# Mutations in an antibody Fv against ApaG

The target is protein ApaG from Gammaproteobacteria.

Target sequence: MSDYQIKVDIKTEYLPRQSEPRKQQYAFAYHIAIANQGSESAQLISRHWIIIDGNQARQEVKGQGVVGEQPLITPGETFRYSSGVILETEVGTMSGTYHMLSETGTPFDAPIPTFLLAIPNAVH

Starting Fv, numbered sequentially along each chain: VH: QITLKESGPTLVKPTQTLTLTCTVSGFSVTRYDVHWIRQPPGKALEWLGVIGAFGNTNYNAAFMSRLTITKDNSKNQVVLTMNNMDPVDTATYYCARFRYFPGDPSYWGQGTLVTVSS VL: DIQMTQSPSSLSASVGDRVTITCKASQDITFHLAWYQQKPGKAPKLLIYDASKRMTGVPDRFSGSGYGTDFTFTISSLQPEDIATYFCQQYHEIARTFGQGTKLEIK

Co-folded model of the target and the binder:
């Protein structure tokens, strides 16, 4: 593909105290690790999320940076951050893309693999 | 030991240009964003802008017409330039590194009071 | 940009009292909210990040909660050294914004 090897790992967490199941509001945190396994530094410029809930409702989120930052990630470094989402269902998925800029000025996309959001014991 | 220190004039006249320098030690301005924030006496903090590791900038829309942030990587310094100063711009000016990850400390300079008056 | 509305603007309480301060964001910021303590003549000190997580070395009497737009900061048992101004700051966007601050005094 290219000299840009960005690996994205995700861990999720159901947030029961931030959820209101009686109102169909299920809050989750996602904890992301973005590792630069390539040979050039890369800056995260923007993000694009696709969120699919248990009713197949689609939601998109786009924004500059993550957690108020456009981090520069050098070879061998990992940038970690956490954010959240509320679903109307007990189960859903997220996937997306980080739009990156290499130190030589080349734009490229880092895919975010699809991950599951589920409350405990909600999956059959 | 991470430190940021603001330096520059403490008194400017209306219409003059303010230039403040943030001298950074303990981290590289090529690796971390540096922010400028001000606090008018007795008032809330106001974010002015940020310069990133690649030299990219973002400014508070209320100030962007007269605000420039630059840096000198070799001196590890970040420079705030604000044109057309007015007495309402009297404030303590801080440079800061906010957290790179949630849970990291934030680092602020001690601040420098800039008074704008005749 | 994201407006942060903080209340109250000032608060007087006795040693041992429970103190509560609130911030409201003009839009959903998830949990991207920090609480700072600022003493006169000093730069702000970060106490709470991600709405509810204490910085290392911050006493257990300081806590925070909230998600979305409504956030609460609590001192469970006020101590004399807690006299300061407290304010929230959002970091959901690159353009940070701050609450107006709450001046806390001991009566």
């Amino acid at each position: 593909m290219s000299d840009y090897q960005i690996k994205v790992d995700i861990k999720t967490e159901y947030l029961p105290r931030q959820s209101e199941p009686r109102k169909q509001q299920y809050a989750f945190a996602y904890h992301i690790a973005i590792a630069n396994q390539g040979s050039e530094s890369a800056q995260l410029i923007s993000r694009h999320w696709i969120i699919i809930d248990g009713n197949q409702a689609r939601q998109e989120v786009k924004g500059q940076g993550v957690v108020g930052e456009q981090p520069l990630i050098t070879p061998g470094e990992t940038f970690r951050y956490s954010s959240g989402v509320i679903l109307e269902t007990e189960v859903g998925t997220m996937s997306g893309t980080y739009h990156m800029l290499s130190e030589t000025g080349t734009p490229f996309d880092a895919p975010i693999p699809t991950f599951l959001l589920a409350i405990p014991n909600a999956v059959h | 030991q991470i430190t940021l220190k603001e330096s520059g004039p403490t008194l400017v006249k209306p219409t003059q240009t303010l230039t403040l320098t943030c001298t950074v030690s303990g981290f590289s301005v090529t690796r971390y964003d540096v922010h400028w924030i001000r606090q008018p006496p007795g008032k809330a903090l106001e974010w002015l802008g940020v310069i990133g590791a690649f030299g990219n900038t973002n400014y508070n829309a209320a100030f962007m017409s007269r605000l420039t942030i630059t840096k000198d990587n070799s001196k590890n310094q970040v420079v705030l330039t604000m044109n057309n100063m007015d007495p309402v711009d009297t404030a303590t000016y801080y440079c800061a590194r906010f957290r790179y990850f949630p849970g990291d400390p934030s680092y602020w300079g001690q601040g420098t009071l800039v008074t704008v008056s005749s | 940009d994201i407006q942060m509305t903080q209340s109250p603007s000032s608060l007087s309480a006795s040693v041992g009292d429970r103190v509560t301060i609130t911030c409201k964001a003009s839009q959903d910021i998830t949990f991207h909210l920090a609480w700072y303590q600022q003493k006169p003549g000093k730069a702000p000190k970060l106490l709470i990040y991600d709405a509810s997580k204490r910085m290392t070395g911050v006493p257990d009497r300081f806590s925070g909660s909230g998600y979305g737009t409504d956030f609460t900061f609590t001192i469970s048992s006020l101590q004399p050294e807690d006299i300061a101004t407290y304010f929230c700051q959002q970091y959901h966007e690159i353009a940070r914004t701050f609450g107006q601050g709450t001046k806390l005094e001991i009566k």

All structures and effects on binding here are computed, not measured.

## Design 1: VL I94T

The predicted effect of VL I94T on binding is unfavorable. In CDR-L3, Ile94 rests against target Gln64, Gly68 and Gln70, whereas threonine only grazes Gly68. The smaller, more polar side chain probably cannot cover this patch. The starting Fv remains the working design.

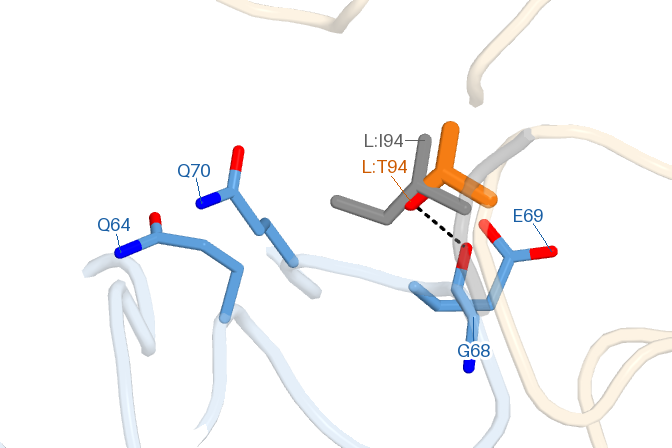
VL I94T, with the old side chain in gray, the new one in orange, and target Gln64, Gly68, Glu69 and Gln70 in blue. Here and below, any dashes link polar atoms that lie close in one sampled model; a bond that most other predictions lack is treated as absent in the text.

## Design 2: VH T30S

The short version for VH T30S: likely better binding. At this CDR-H1 position, threonine and serine both make only glancing contact with target Leu72. The mutation removes a methyl group and keeps the hydroxyl, but the contacts do not explain the gain. VH Ser30 enters the working design.

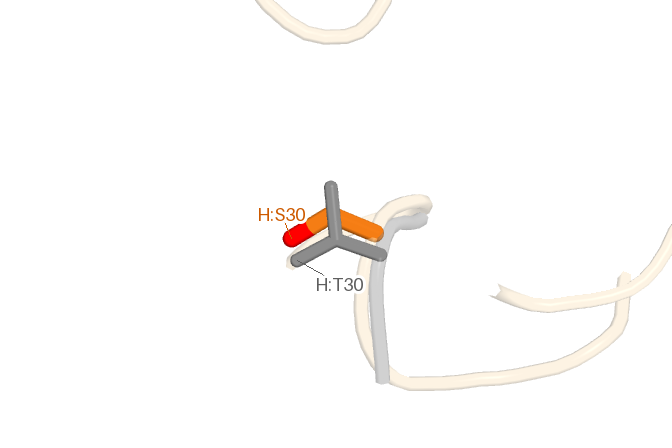
VH T30S, with no target residue near enough to be drawn.

## Design 3: VH F101Q

Modeled here is VH F101Q, which appears to enhance binding. Phe101 in CDR-H3 lies against target Phe79. Glutamine keeps that contact and adds hydrogen bonds to the backbone of target Thr78 and Arg80. Its amide likely suits this strand because it can pair with main-chain groups that a phenyl ring cannot. The mutation is carried forward.

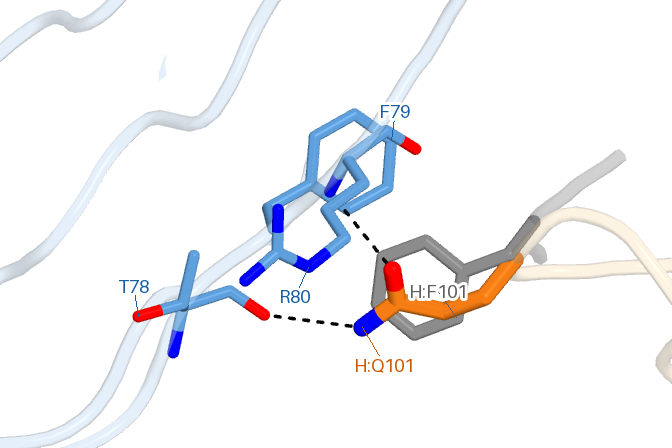
VH F101Q beside target Thr78, Phe79 and Arg80.

## Design 4: VH Q101Y

Versus the working design, VH Q101Y is predicted to be the weaker binder. Tyrosine still meets target Phe79, but trades the backbone hydrogen bonds at target Thr78 and Arg80 for a hydrogen bond to Glu77. That bond seems a poor substitute for glutamine's hold on the strand. VH Gln101 stays.

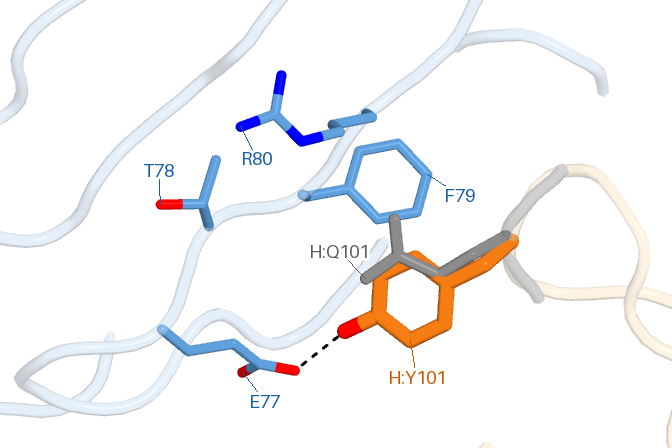
VH Q101Y with target Glu77, Thr78, Phe79 and Arg80.

## Design 5: VL R96G

The VL R96G mutant is classed computationally as affinity-reducing. Arg96 in CDR-L3 sits against target Gly68, hydrogen-bonds to its backbone and forms a salt bridge with target Glu69. Glycine makes no lasting contact.

Elsewhere, VH Asp33 gains a hydrogen bond to the target Gln70 backbone, and VL Glu93 a salt bridge with target Arg47. These apparently do not replace a long, positive side chain reaching into the loop. The mutation is dropped.

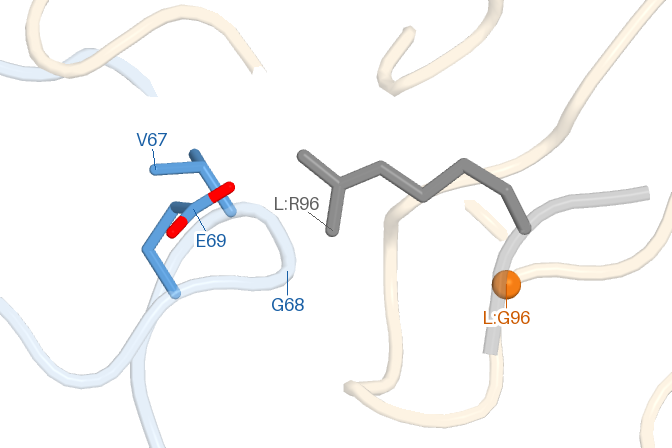
VL R96G near target Val67, Gly68 and Glu69.

## Design 6: VH Y100F

For VH Y100F, the computed effect on binding is unfavorable. Both rings fit against target Pro71 and Phe79 from CDR-H3, but only tyrosine hydrogen-bonds to the target Leu72 backbone. This suggests that when an aromatic ring occupies the site, it benefits from a hydroxyl anchor. The working design keeps VH Tyr100.

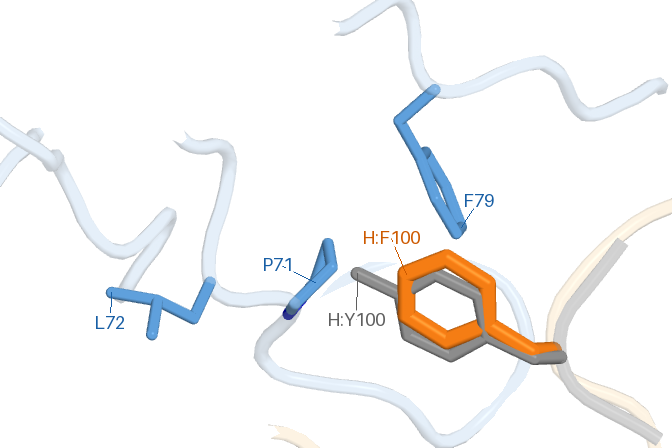
VH Y100F among target Pro71, Leu72 and Phe79.

## Design 7: VL R96F

In short, the prediction for VL R96F is much worse binding. Phenylalanine retains contact with target Gly68 but loses both the backbone hydrogen bond and the salt bridge to target Glu69. Although VL Glu93 gains a salt bridge with target Arg47, the framework residue VL Tyr67 loses its contact with target Leu15 and its hydrogen bond to the Val85 backbone.

A rigid, uncharged ring probably suits this acidic loop poorly and may shift how VL sits. VL Arg96 is retained.

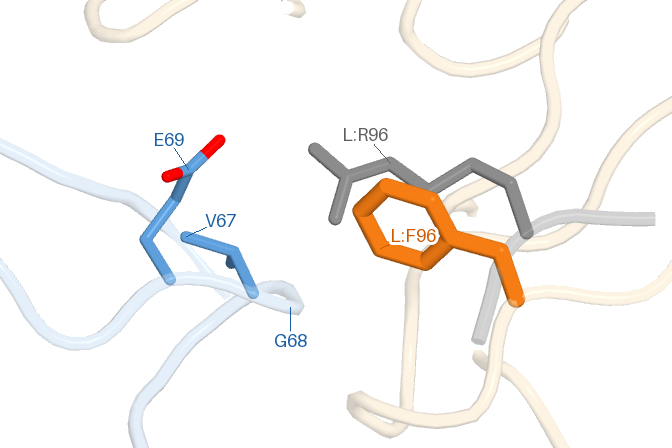
VL R96F facing target Val67, Gly68 and Glu69.

## Design 8: VH N58H + VL F31N

This model combines VH N58H + VL F31N, and the pair appears to impair binding severely. In CDR-H2, Asn58 only brushes target Gln70, while histidine hydrogen-bonds to it. In CDR-L1, Phe31 covers target Ala29, Ser82 and Ser83, while asparagine scarcely reaches Ser82.

Losing a broad ring over these small strand residues is the more plausible cause, though neither mutation is tested alone. Both are set aside.

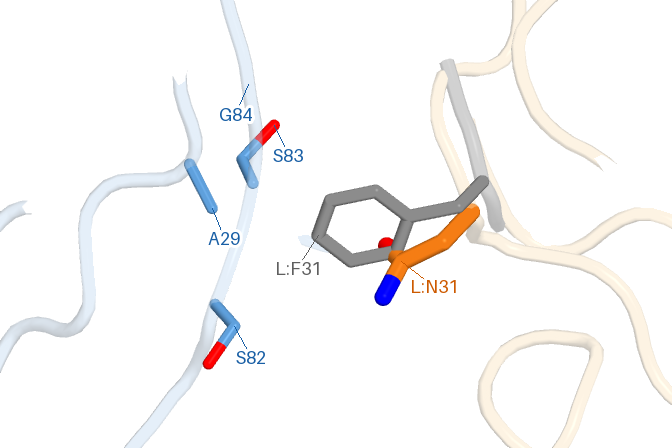
VL F31N with target Ala29, Ser82, Ser83 and Gly84.

## Design 9: VH D33S + VH F54L

Against the working design, VH D33S + VH F54L is expected to be the stronger binder. Asp33 in CDR-H1 holds a negative charge close to target Glu69. Neutral serine makes only light contact there, and VH His35 gains a hydrogen bond to that glutamate. In CDR-H2, Leu54 keeps phenylalanine's contacts with target Gln43, Leu72 and Glu103 but gives up Leu101 and Ser102.

Relief of charge repulsion is a reasonable explanation, but the two contributions cannot be separated. Both mutations join the working design.

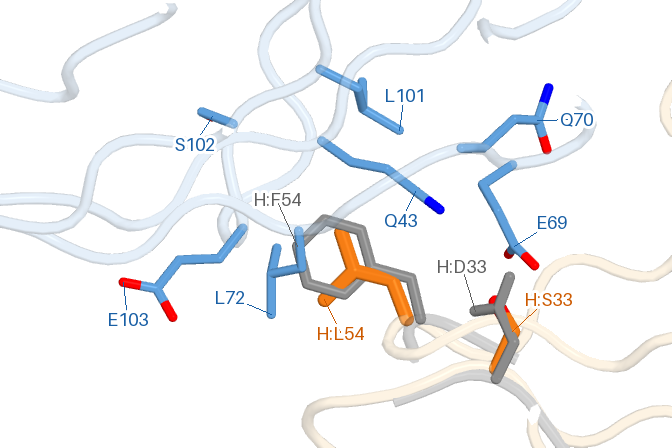
VH D33S + VH F54L with target Gln43, Glu69, Gln70, Leu72, Leu101, Ser102 and Glu103.

## Design 10: VH G52Q

The VH G52Q mutant is predicted to be roughly affinity-neutral. Gly52 in CDR-H2 has no stable contact, whereas glutamine leans on target Gln70 and hydrogen-bonds to it. VH Ser33 also gains a hydrogen bond to target Glu69. However, VH His35 and Asn58 lose theirs to target Glu69 and Gln70, respectively. The loop seems simply to swap partners, and VH Gly52 stays.

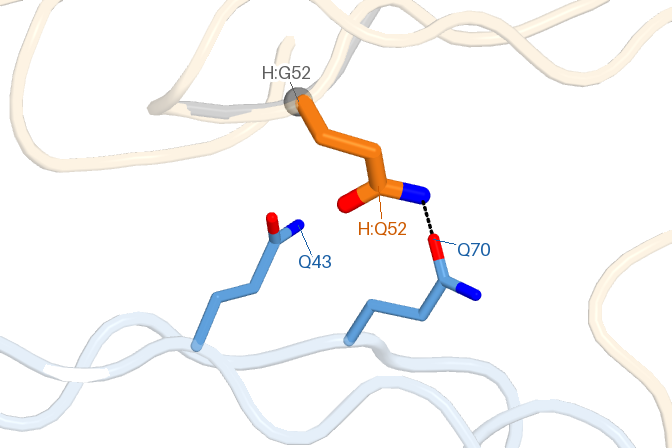
VH G52Q beside target Gln43 and Gln70.

## Design 11: VH Y100L + VL F31H

The modeled effect of VH Y100L + VL F31H on binding is unfavorable. VH Leu100 contacts target Glu69, giving up tyrosine's packing with Pro71 and Phe79 and its bond to the Leu72 backbone. VL His31 keeps target Ser82 but loses Ala29 and Ser83.

Elsewhere, VH Leu54 picks up target Leu101, but VH Pro102 parts from target Arg80, and VL Tyr67 loses target Gly84 and its bond to the Val85 backbone. Either mutation, or both, could account for the decline. Neither is kept.

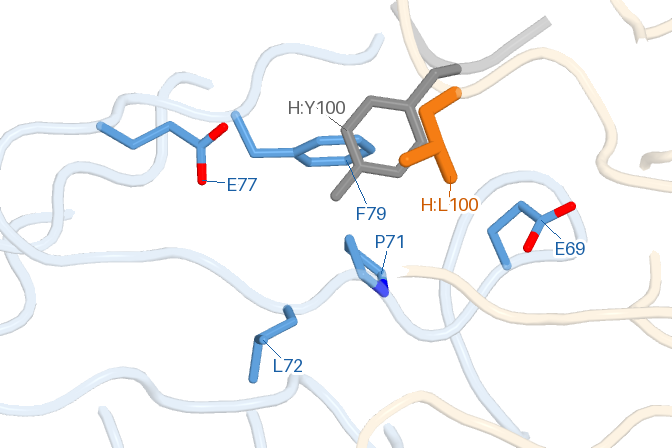
VH Y100L with target Glu69, Pro71, Leu72, Glu77 and Phe79.

## Design 12: VH Y100I

The short version for VH Y100I: little predicted change in binding. Isoleucine loses target Pro71 and the Leu72 backbone bond, but holds on to target Phe79 and adds Glu69. The hydrogen bond therefore looks dispensable, perhaps because a branched side chain compensates by packing differently. With no clear gain, VH Tyr100 remains.

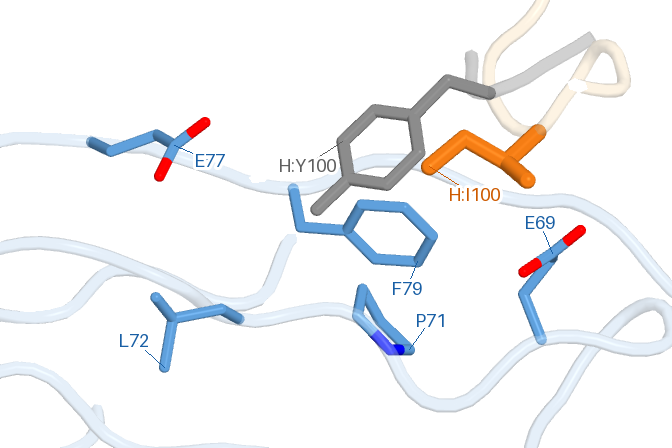
VH Y100I among target Glu69, Pro71, Leu72, Glu77 and Phe79.

## Design 13: VH Q101Y

Modeled on a working design that now includes VH Ser33 and Leu54, VH Q101Y appears to leave binding about the same. Tyrosine hydrogen-bonds to target Glu77, replacing glutamine's contact with target Phe79 and its bond to the Arg80 backbone.

Here glutamine lacks the bond to target Thr78 that it had before Design 4, so replacing it may cost less. VH Gln101 is kept.

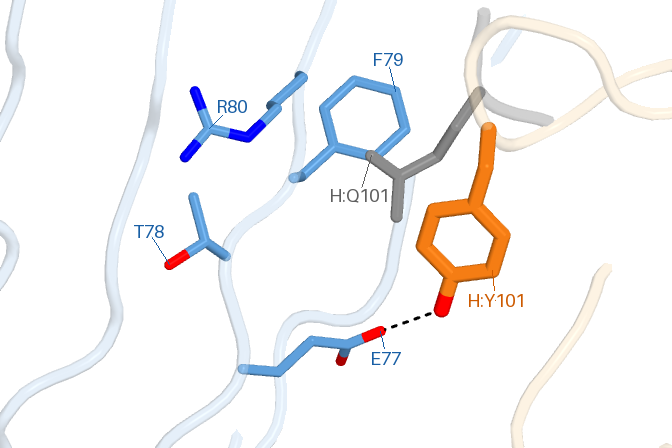
VH Q101Y alongside target Glu77, Thr78, Phe79 and Arg80.

## Design 14: VH R31L

Versus the working design, VH R31L is predicted to bind about equally well. Arg31 in CDR-H1 forms a salt bridge with target Glu77, lies against Thr74 and hydrogen-bonds to the Leu72 backbone. Leucine merely skims target Leu72 and Thr74. The contacts do not explain why these losses cost so little. The working design is unchanged.

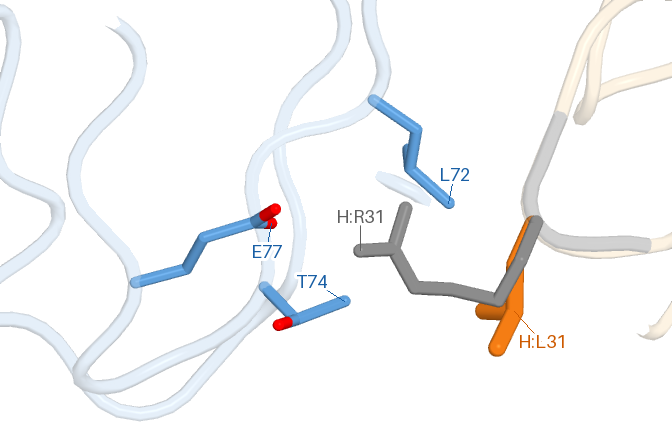
VH R31L near target Leu72, Thr74 and Glu77.

## Final design: VH T30S + D33S + F54L + F101Q

Design 9 is the best overall, with a confidently modeled interface and far better predicted binding than the starting Fv. Its VL is unchanged.

Final sequence: VH: QITLKESGPTLVKPTQTLTLTCTVSGFSVSRYSVHWIRQPPGKALEWLGVIGALGNTNYNAAFMSRLTITKDNSKNQVVLTMNNMDPVDTATYYCARFRYQPGDPSYWGQGTLVTVSS VL: DIQMTQSPSSLSASVGDRVTITCKASQDITFHLAWYQQKPGKAPKLLIYDASKRMTGVPDRFSGSGYGTDFTFTISSLQPEDIATYFCQQYHEIARTFGQGTKLEIK

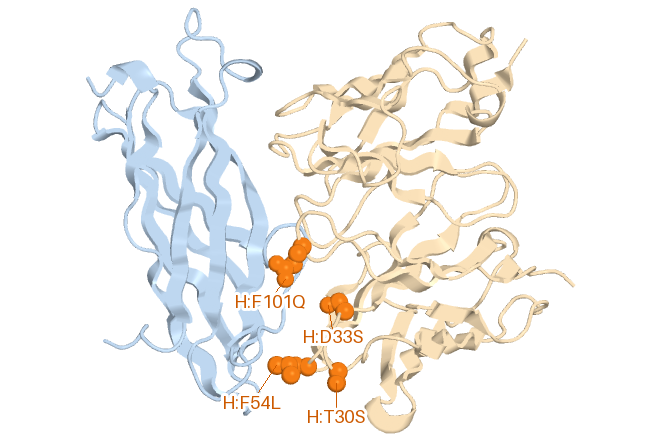
The final complex, with ApaG in pale blue, the Fv in pale orange and side chains that differ from the start as orange spheres.

## What ApaG wants from a binder

Around the target loop containing Gly68, Glu69 and Gln70, the predictions favor positive charge and hydrogen bonding from VL Arg96, plus hydrophobic bulk from VL Ile94. They also favor neutral VH Ser33 near target Glu69, although it is assessed only together with VH Leu54.

Near target Phe79, they favor tyrosine or isoleucine at VH 100. At VH 101, a glutamine that bonds to the target backbone outranks phenylalanine and matches or beats tyrosine, depending on the background. Over target Ala29, Ser82 and Ser83, the ring of VL Phe31 appears preferred, on the evidence of paired mutations. VH Asn56 and VL His32, Tyr67 and Tyr91 also support the modeled interface, but are not varied.

The predictions argue against glycine or phenylalanine at VL 96, threonine at VL 94 and phenylalanine at VH 100. Smaller polar residues at VL 31 and a negative charge beside target Glu69 are probably also best avoided. Adding polar contacts at VH 52 or removing them at VH 31 changes little, so a visible bond alone is a weak guide to predicted affinity.